# Editing an antibody Fv against a Streptomyces nuclear transport factor 2 family protein

Target sequence: MEPLRVVARLWERIEARDWEGVAALIAEDAVIEWPVSAERIVGRANFIAVNSDDGDADEKPVRVLRILADGDHVVTEVEVPQGHVLYRAVSLWTVRGGEIVGAREYWTSPGQDPAPRWRAGFVEPLAAD

Starting Fv, numbered sequentially along each chain: VH: QVQLVQSGAEVRKPGASVTVSCKTSGYTLTERNIVWVRQAPGQGLEWMGVIFPKKDKSYFAQKFKGRVTLTRDTSTSTVFMELSSLRSDDTAIYYCARESGFGFFIPSGGRLKFWGQGTLVTVSS VL: DIVMTQSPLSLPVTPGEAASISCRSSQSLVDYHGFSYLDWYLQKPGQSPQLLIYLASYRRTGVPHRFSGSGSGTEFTLKISRVEAEDVGVYYCMQNADYYTFGQGTKVEIK

Computed backbone of the complex, before any changes:
């Protein structure tokens, strides 16, 4: 299966809470890195344990804004609204043999970072959706 | 489909020990942590300890340190709570509960969504 | 240890009335994302506790919308907009910011 389709299917199955289907896309020894929190997930089983839920409460709608692929490498930009906060991520996936073997994900903090005053005259607010 | 089924009621004398088992099903035991809570007759809920079955590591409320041991058997998907040096005020219903998963970017998975049916332990002379 | 204090401890209500239960923690339960690690549980007579609200204000799937949680940091409230006969039982707040601590419980009963 083409790498782009593997990663697109990953997000579809996560949103559907199809954890068996998600596991089928992840290599057993895959490593997912989270530089923002300085953590990494080692292995399929841990990836599922961290990402799965018990079908609780508000859904986590995943909005896939962009998928770009070049060979074995796939980049996704996603938004995940959750209550009063909006999580955003850029994820760099590596796919081999129809399976995800690794990723590096940059999840942003919810909320607005402080902007320095020196650039206020050169920027404007981000457009609303 | 997640179920926690506890062992039956127990009667003990002061100074003895008791073990309550909590058999889990509908998930893999090492995926989630198990919390033990007790409730004396007519009283509120009291946390006793938590076991992290993945690493077989346990942590306890200060009141119970030295008297409670938590263990697990992954082959039978069962956790065990042993309370030693029993006193009459240890008479209570003992519950196991499983932490819920919530997804990776919310830092807390500590909510207790799934509970066992409770095990009455009576300590009387 | 974080101490959780509930009030009132007993709350007799007429069916159809609103009910309000307070919970106060000895330390802030909020993280830097703005989530408060505070759950609400209901224990109906003869049953195990059941989760109603988590992270102060999020309803467990299947919990009726007449239950709502609010508050942040150290002060929290559970409201039942129209109490029904099936809502009888003892309500507990619980912090899970530093392991676990339950409040004393609030017994809600039909008067």
């Amino acid at each position: 299966m083409e790498p782009l389709r593997v990663v697109a299917r990953l997000w579809e199955r996560i949103e559907a809470r199809d954890w068996e289907g998600v596991a089928a896309l992840i290599a057993e020894d895959a490593v997912i890195e989270w530089p923002v929190s300085a953590e990494r997930i080692v292995g399929r089983a841990n990836f599922i344990a961290v990402n799965s839920d018990d079908g609780d409460a508000d859904e986590k709608p995943v909005r896939v804004l962009r998928i770009l692929a070049d060979g074995d490498h796939v980049v996704t930009e996603v938004e995940v609204p959750q209550g009063h906060v909006l999580y955003r991520a850029v994820s760099l996936w590596t796919v081999r043999g129809g399976e995800i073997v690794g990723a590096r994900e940059y999840w942003t903090s919810p909320g607005q970072d402080p902007a320095p005053r020196w650039r206020a005259g050169f920027v404007e607010p981000l457009a609303a959706d | 489909q997640v179920q926690l089924v506890q062992s039956g009621a127990e009667v003990r004398k002061p100074g003895a020990s008791v073990t309550v088992s909590c058999k889990t099903s509908g998930y893999t035991l090492t995926e989630r942590n198990i919390v033990w809570v007790r409730q004396a007759p007519g009283q509120g809920l009291e946390w006793m300890g938590v076991i992290f079955p993945k690493k077989d590591k346990s942590y306890f409320a200060q009141k119970f340190k030295g008297r409670v041991t938590l263990t697990r058997d992954t082959s039978t998907s069962t956790v065990f709570m042993e309370l030693s040096s029993l006193r009459s005020d240890d008479t209570a219903i003992y519950y196991c509960a499983r932490e819920s998963g919530f997804g990776f970017f919310i830092p807390s998975g500590g909510r207790l969504k799934f509970w066992g049916q409770g095990t009455l332990v009576t300590v009387s002379s | 240890d974080i101490v959780m204090t509930q009030s009132p401890l007993s709350l007799p209500v007429t069916p159809g009335e609103a009910a309000s239960i307070s919970c106060r923690s000895s330390q802030s339960l909020v993280d830097y994302h703005g989530f408060s690690y505070l759950d609400w549980y209901l224990q109906k007579p003869g049953q195990s506790p059941q989760l109603l609200i988590y992270l102060a204000s999020y309803r467990r799937t299947g919990v009726p919308h007449r239950f709502s949680g609010s508050g942040s940091g150290t002060e929290f409230t559970l409201k039942i907009s129209r109490v029904e006969a099936e809502d009888v039982g003892v309500y507990y707040c619980m912090q899970n910011a530093d392991y676990y601590t339950f409040g004393q419980g609030t017994k809600v009963e039909i008067k």

All structures and binding outcomes here were computed, and none was measured.

## 1. Heavy-chain Gly101→Lys

Gly101, in CDR-H3, offered only a backbone hydrogen bond to target Asp54. Lysine here was a probable improvement in predicted binding and became the reference. It kept that bond, added another to the Asp54 backbone, and hydrogen-bonded to the backbone of target Val50 and Ser52. These residues lie where a helix runs into an acidic loop, so exposed carbonyls probably welcomed a long, positive side chain.

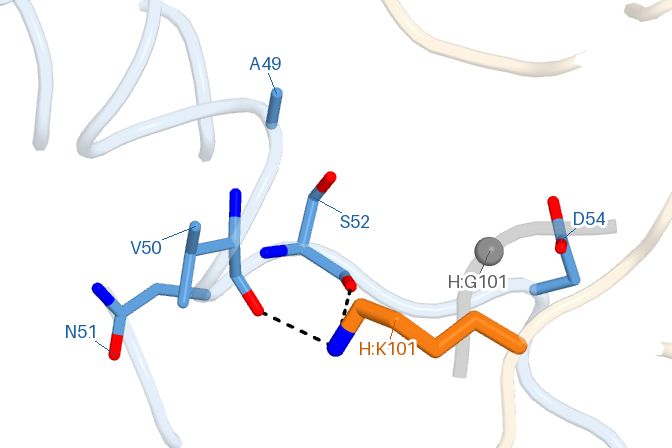
Heavy-chain Gly101→Lys beside target Val50, Ser52 and Asp54, with the old residue gray, the new one orange and the target blue. Throughout, dashed lines are the polar contacts of just the one model drawn; a bond that most other predictions lack is treated as absent in the text.

## 2. Light-chain Tyr54→Lys

This framework tyrosine had no lasting contact with the target. With lysine, predicted affinity rose, and the mutant became the reference. The new side chain formed a salt bridge with target Glu59, suggesting that the acidic loop had charge to spare for another partner.

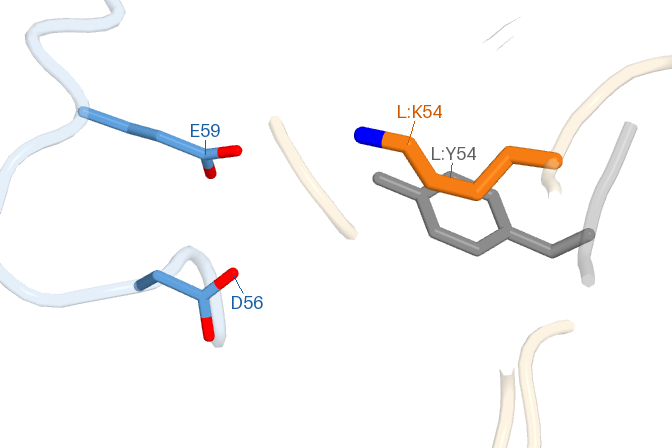
Light-chain Tyr54→Lys with target Asp56 and Glu59.

## 3. Heavy-chain Ser100→Val

Ser100, in CDR-H3, rested against target Asp54. Owing to the valine, the modelled complex weakened, and serine stayed. Valine still touched Asp54, but heavy-chain Phe114 no longer did. A branched, nonpolar group probably suited the carboxylate less well than a small hydroxyl, which had hydrogen-bonded to it in the starting design.

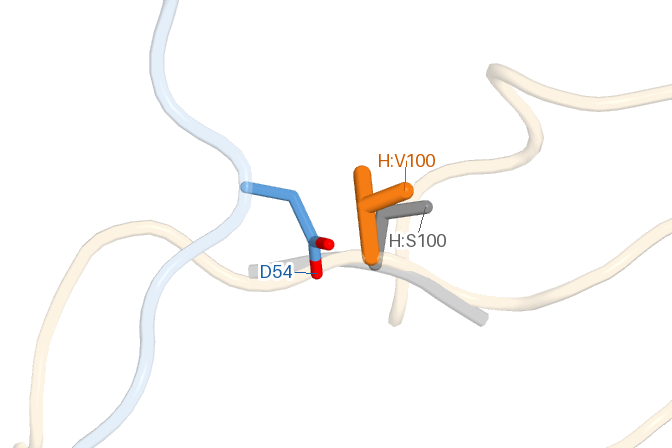
Heavy-chain Ser100→Val with target Asp54.

## 4. Heavy-chain Phe105→Gly

Phe105, in CDR-H3, lay against target Val80, Tyr87 and Trp107. Benchmarked against the reference, the glycine mutant ranked lower for predicted binding and was dropped. Glycine only grazed target Trp34 and Trp107, the pose shifted, and heavy-chain Lys101 lost bonds to target Ser52 and Asp54. The ring had probably anchored CDR-H3 on the target's hydrophobic strands.

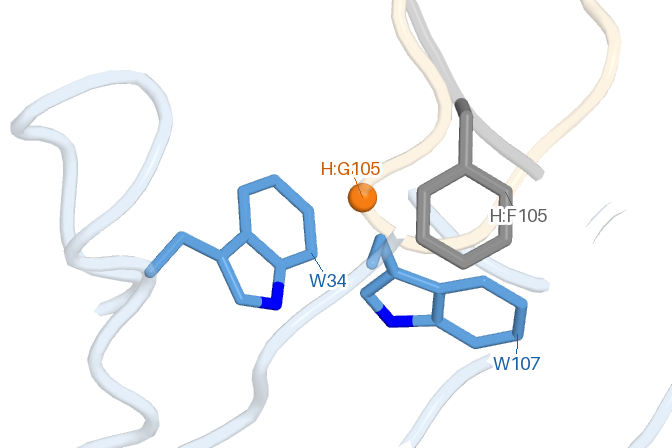
Heavy-chain Phe105→Gly with target Trp34 and Trp107, the old binder overlaid on the new pose.

## 5. Heavy-chain Phe105→Leu

The same ring, against target Val80, Tyr87 and Trp107, was replaced by an aliphatic side chain. The computed verdict was essentially unchanged binding, and phenylalanine stayed. Leucine lost Val80 but kept both aromatic partners. Taken with glycine, this suggested that hydrophobic bulk mattered more than aromaticity.

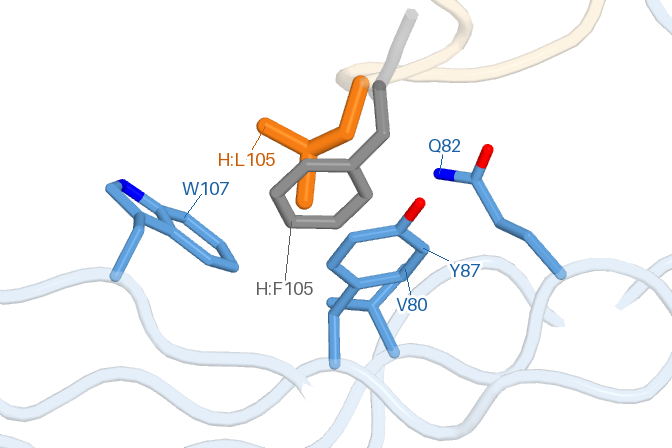
Heavy-chain Phe105→Leu with target Val80, Tyr87 and Trp107.

## 6. Heavy-chain Arg32→Tyr

Arg32, in CDR-H1, hydrogen-bonded to the target's Ala49 backbone and to both backbone and side chain of Ser52, and formed a salt bridge with Asp54. Tyrosine was a probable impairment in the prediction and was not kept. It merely brushed target Asp53 and Asp54, while heavy-chain Lys101 lost its bonds to Val50 and Ser52. A neutral ring presumably could not replace a guanidinium that served several acceptors at once.

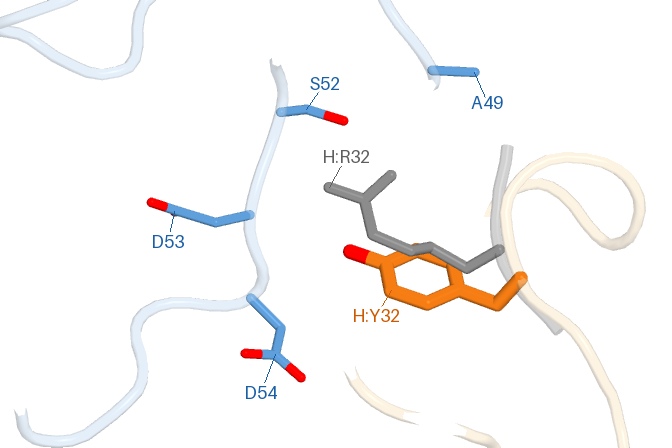
Heavy-chain Arg32→Tyr with target Ala49, Ser52, Asp53 and Asp54.

## 7. Heavy-chain Lys101→Gly

This edit reverted the lysine that bonded to the backbone of target Val50, Ser52 and Asp54. Predicted affinity fell relative to the reference, so lysine stayed. Glycine retained only its backbone bond to Asp54, supporting the idea that the side chain's reach to the helix end was what helped.

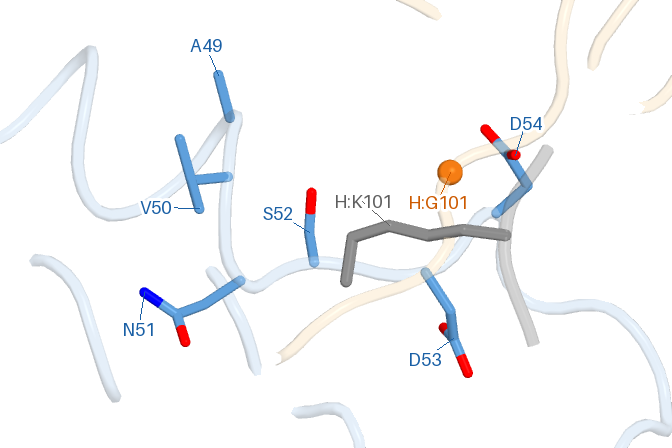
Heavy-chain Lys101→Gly with target Val50, Ser52 and Asp54.

## 8. Light-chain Tyr58→Asp

Tyr58, in CDR-L2, leaned on target Gly83 and hydrogen-bonded to the backbone and side chain of His84, in a turn between strands. With aspartate the modelled complex weakened, and the edit was discarded. Only a glancing contact with Gly83 remained, probably because aspartate was too short to reach His84.

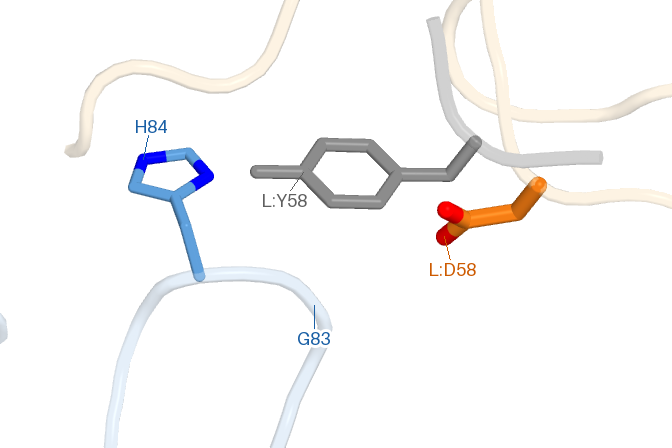
Light-chain Tyr58→Asp with target Gly83 and His84.

## 9. Light-chain Tyr58→Gly

Here the side chain touching target Gly83 and His84 was removed altogether. The mutant ranked below the reference for predicted binding, and tyrosine stayed. Glycine made no persistent contact, and light-chain His33 lost target Val85. Since a neutral replacement also suffered, the missing ring and hydroxyl seemed a better explanation at this position than charge alone.

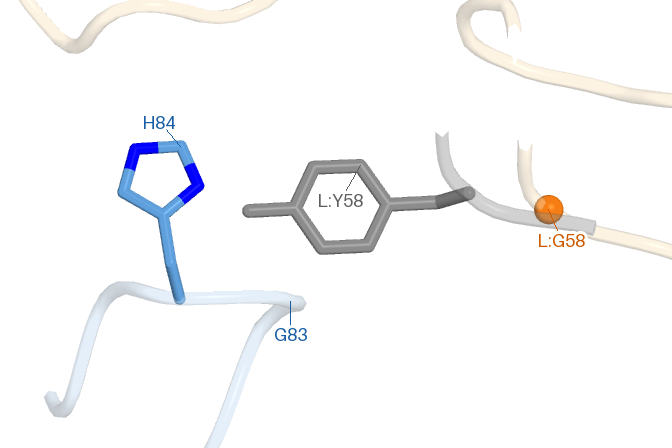
Light-chain Tyr58→Gly with target Gly83 and His84.

## 10. Heavy-chain Glu99→Gln

Glu99, in CDR-H3, had only marginal contact with target Asp54. The computed verdict was greatly reduced binding, and glutamate stayed. Glutamine was equally peripheral, although heavy-chain Glu31 lost target Ala49 and heavy-chain Lys54 lost target Asn46. The contacts did not explain so large a drop; the charge may have helped organize the antibody's own loops.

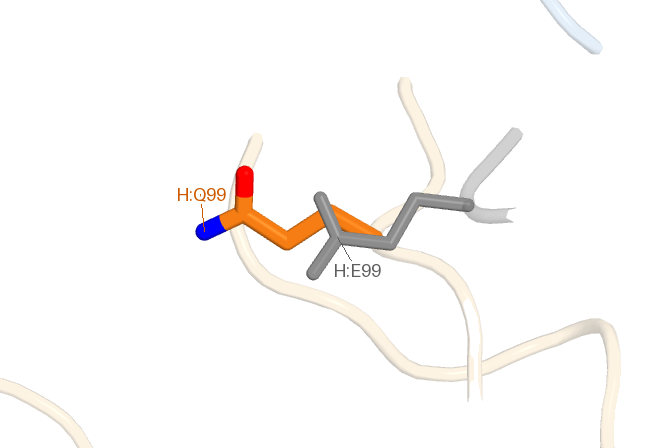
Heavy-chain Glu99→Gln, with no target residue near enough to be drawn.

## 11. Heavy-chain Phe114→Gly

Phe114, at the base of CDR-H3, sat against target Asp54. Glycine was a probable impairment to modelled binding and was not carried forward. It lost that contact, and light-chain His33 lost target Val85 and Ser109. The ring may have both bordered Asp54 and braced the neighboring loops.

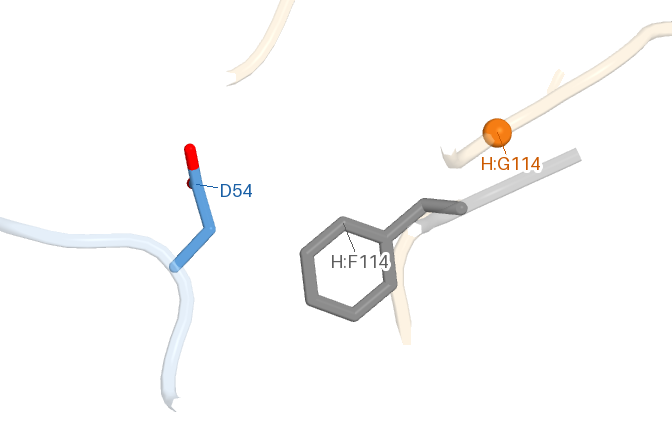
Heavy-chain Phe114→Gly with target Asp54.

## 12. Heavy-chain Lys101→Arg

The lysine bonding to the backbone of target Val50, Ser52 and Asp54 was exchanged for another cation. Predicted affinity was neither clearly raised nor lowered, and the reference stood. Arginine bonded to the backbone of target Ala49 and Ser52 and kept a main-chain bond to Asp54. Either long, positive donor apparently suited the helix end.

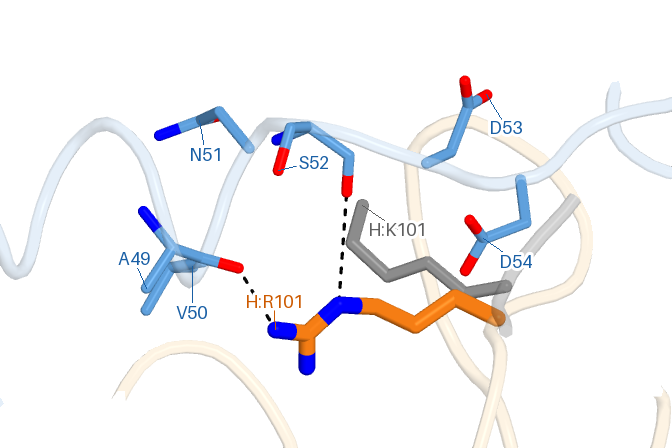
Heavy-chain Lys101→Arg with target Ala49, Val50, Ser52 and Asp54.

## 13. Heavy-chain Arg32→Leu + light-chain Phe35→Thr

Arg32 engaged target Ala49, Ser52 and Asp54, while Phe35, in CDR-L1, covered target Gln82, His84 and Val85. Owing to the pair, the predicted complex weakened sharply, and neither edit was kept. The mutant could not be placed reliably on the target, so no new contacts could be read. Losing a polar anchor and a nonpolar cover together was a plausible cause, but their shares could not be separated.

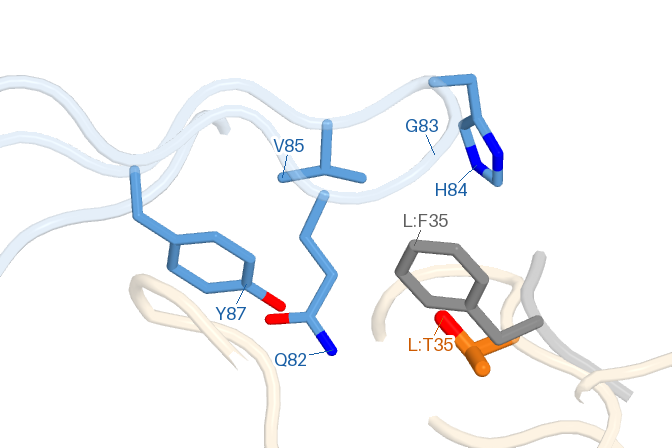
Light-chain Phe35→Thr with target Gln82, His84 and Val85, the mutant overlaid on the earlier pose.

## 14. Heavy-chain Lys101→Pro

Lys101 used both its side chain and its main chain to engage target Val50, Ser52 and Asp54. Against the reference, the proline mutant ranked lower for predicted binding and was dropped. Proline only skimmed target Ser52, Asp53 and Asp54, and heavy-chain Arg32 lost its salt bridge. With neither a charged tip nor a backbone NH, proline probably could not sustain this network.

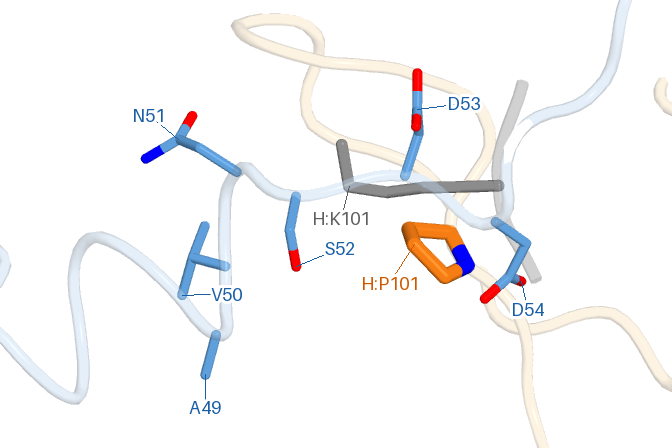
Heavy-chain Lys101→Pro with target Ser52, Asp53 and Asp54.

## 15. Heavy-chain Glu31→Phe + heavy-chain Phe104→Arg

Glu31, in CDR-H1, touched target Ala49, and Phe104, in CDR-H3, lay among target Asn51, Pro61, Val62 and Val80. The computed verdict was improved binding, and both edits entered the reference.

Phe31 still lay on Ala49, plausibly a better match for a methyl group. Arg104 settled against target Trp34 and Trp107, hydrogen-bonded to Asn51 and made a backbone bond to Gln82. Light-chain Lys54 gained a salt bridge with target Asp58, although heavy-chain Lys101 lost its backbone pairing with Asp54. Cation–π interactions with the tryptophans may have helped, but neither edit was tested alone.

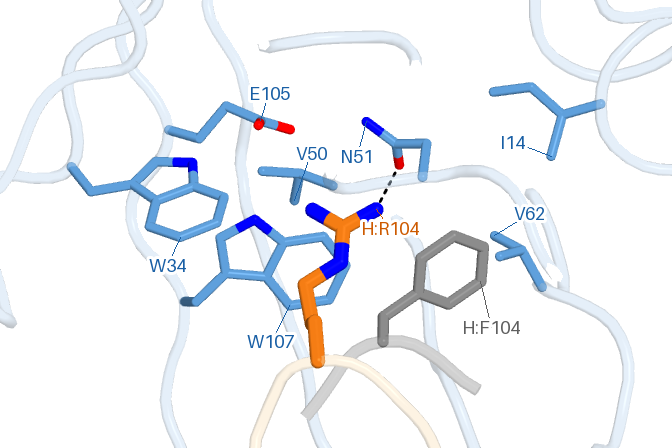
Heavy-chain Phe104→Arg with target Trp34, Asn51 and Trp107.

## The best design and what the target favored

The best design carried heavy-chain Glu31→Phe + Gly101→Lys + Phe104→Arg, together with light-chain Tyr54→Lys. Its predicted binding was far better than that of the starting Fv, with moderate confidence in the modelled interface.

Final Fv: VH: QVQLVQSGAEVRKPGASVTVSCKTSGYTLTFRNIVWVRQAPGQGLEWMGVIFPKKDKSYFAQKFKGRVTLTRDTSTSTVFMELSSLRSDDTAIYYCARESKFGRFIPSGGRLKFWGQGTLVTVSS VL: DIVMTQSPLSLPVTPGEAASISCRSSQSLVDYHGFSYLDWYLQKPGQSPQLLIKLASYRRTGVPHRFSGSGSGTEFTLKISRVEAEDVGVYYCMQNADYYTFGQGTKVEIK

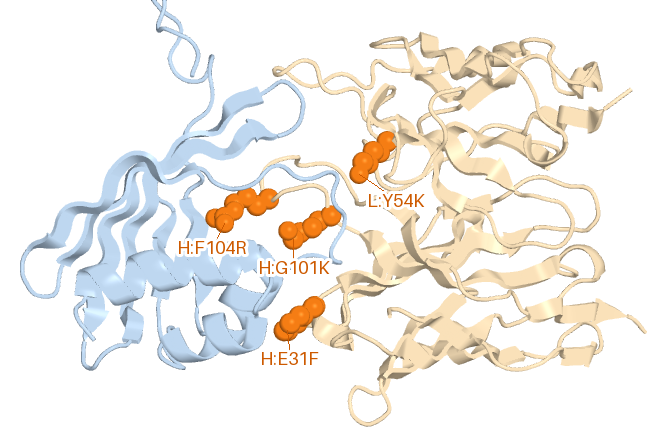
The whole final complex, with the target pale blue, the Fv pale orange and the changed side chains as orange spheres.

Along the target's helix end and acidic loop, the predictions favored long, positive donors: arginine at heavy-chain 32, lysine or arginine at heavy-chain 101, and lysine at light-chain 54. Heavy-chain Arg98 and Lys113 also paired with target Asp54 and Asp56, though neither was varied.

Against target Tyr87 and Trp107, they favored hydrophobic bulk at heavy-chain 105, either phenylalanine or leucine. Heavy-chain Arg104 beside the tryptophans and Phe31 on target Ala49 were supported only as a pair. The target's Gly83–His84 turn favored the reach and hydroxyl of light-chain Tyr58, with light-chain His33 and Phe35 alongside.

The predictions argued against stripping heavy-chain Phe105, Phe114 or light-chain Tyr58 of their bulk, putting glycine or proline at heavy-chain 101, or placing valine at heavy-chain 100. They also disfavored neutralizing heavy-chain Arg32 or Glu99, even though the latter hardly met the target.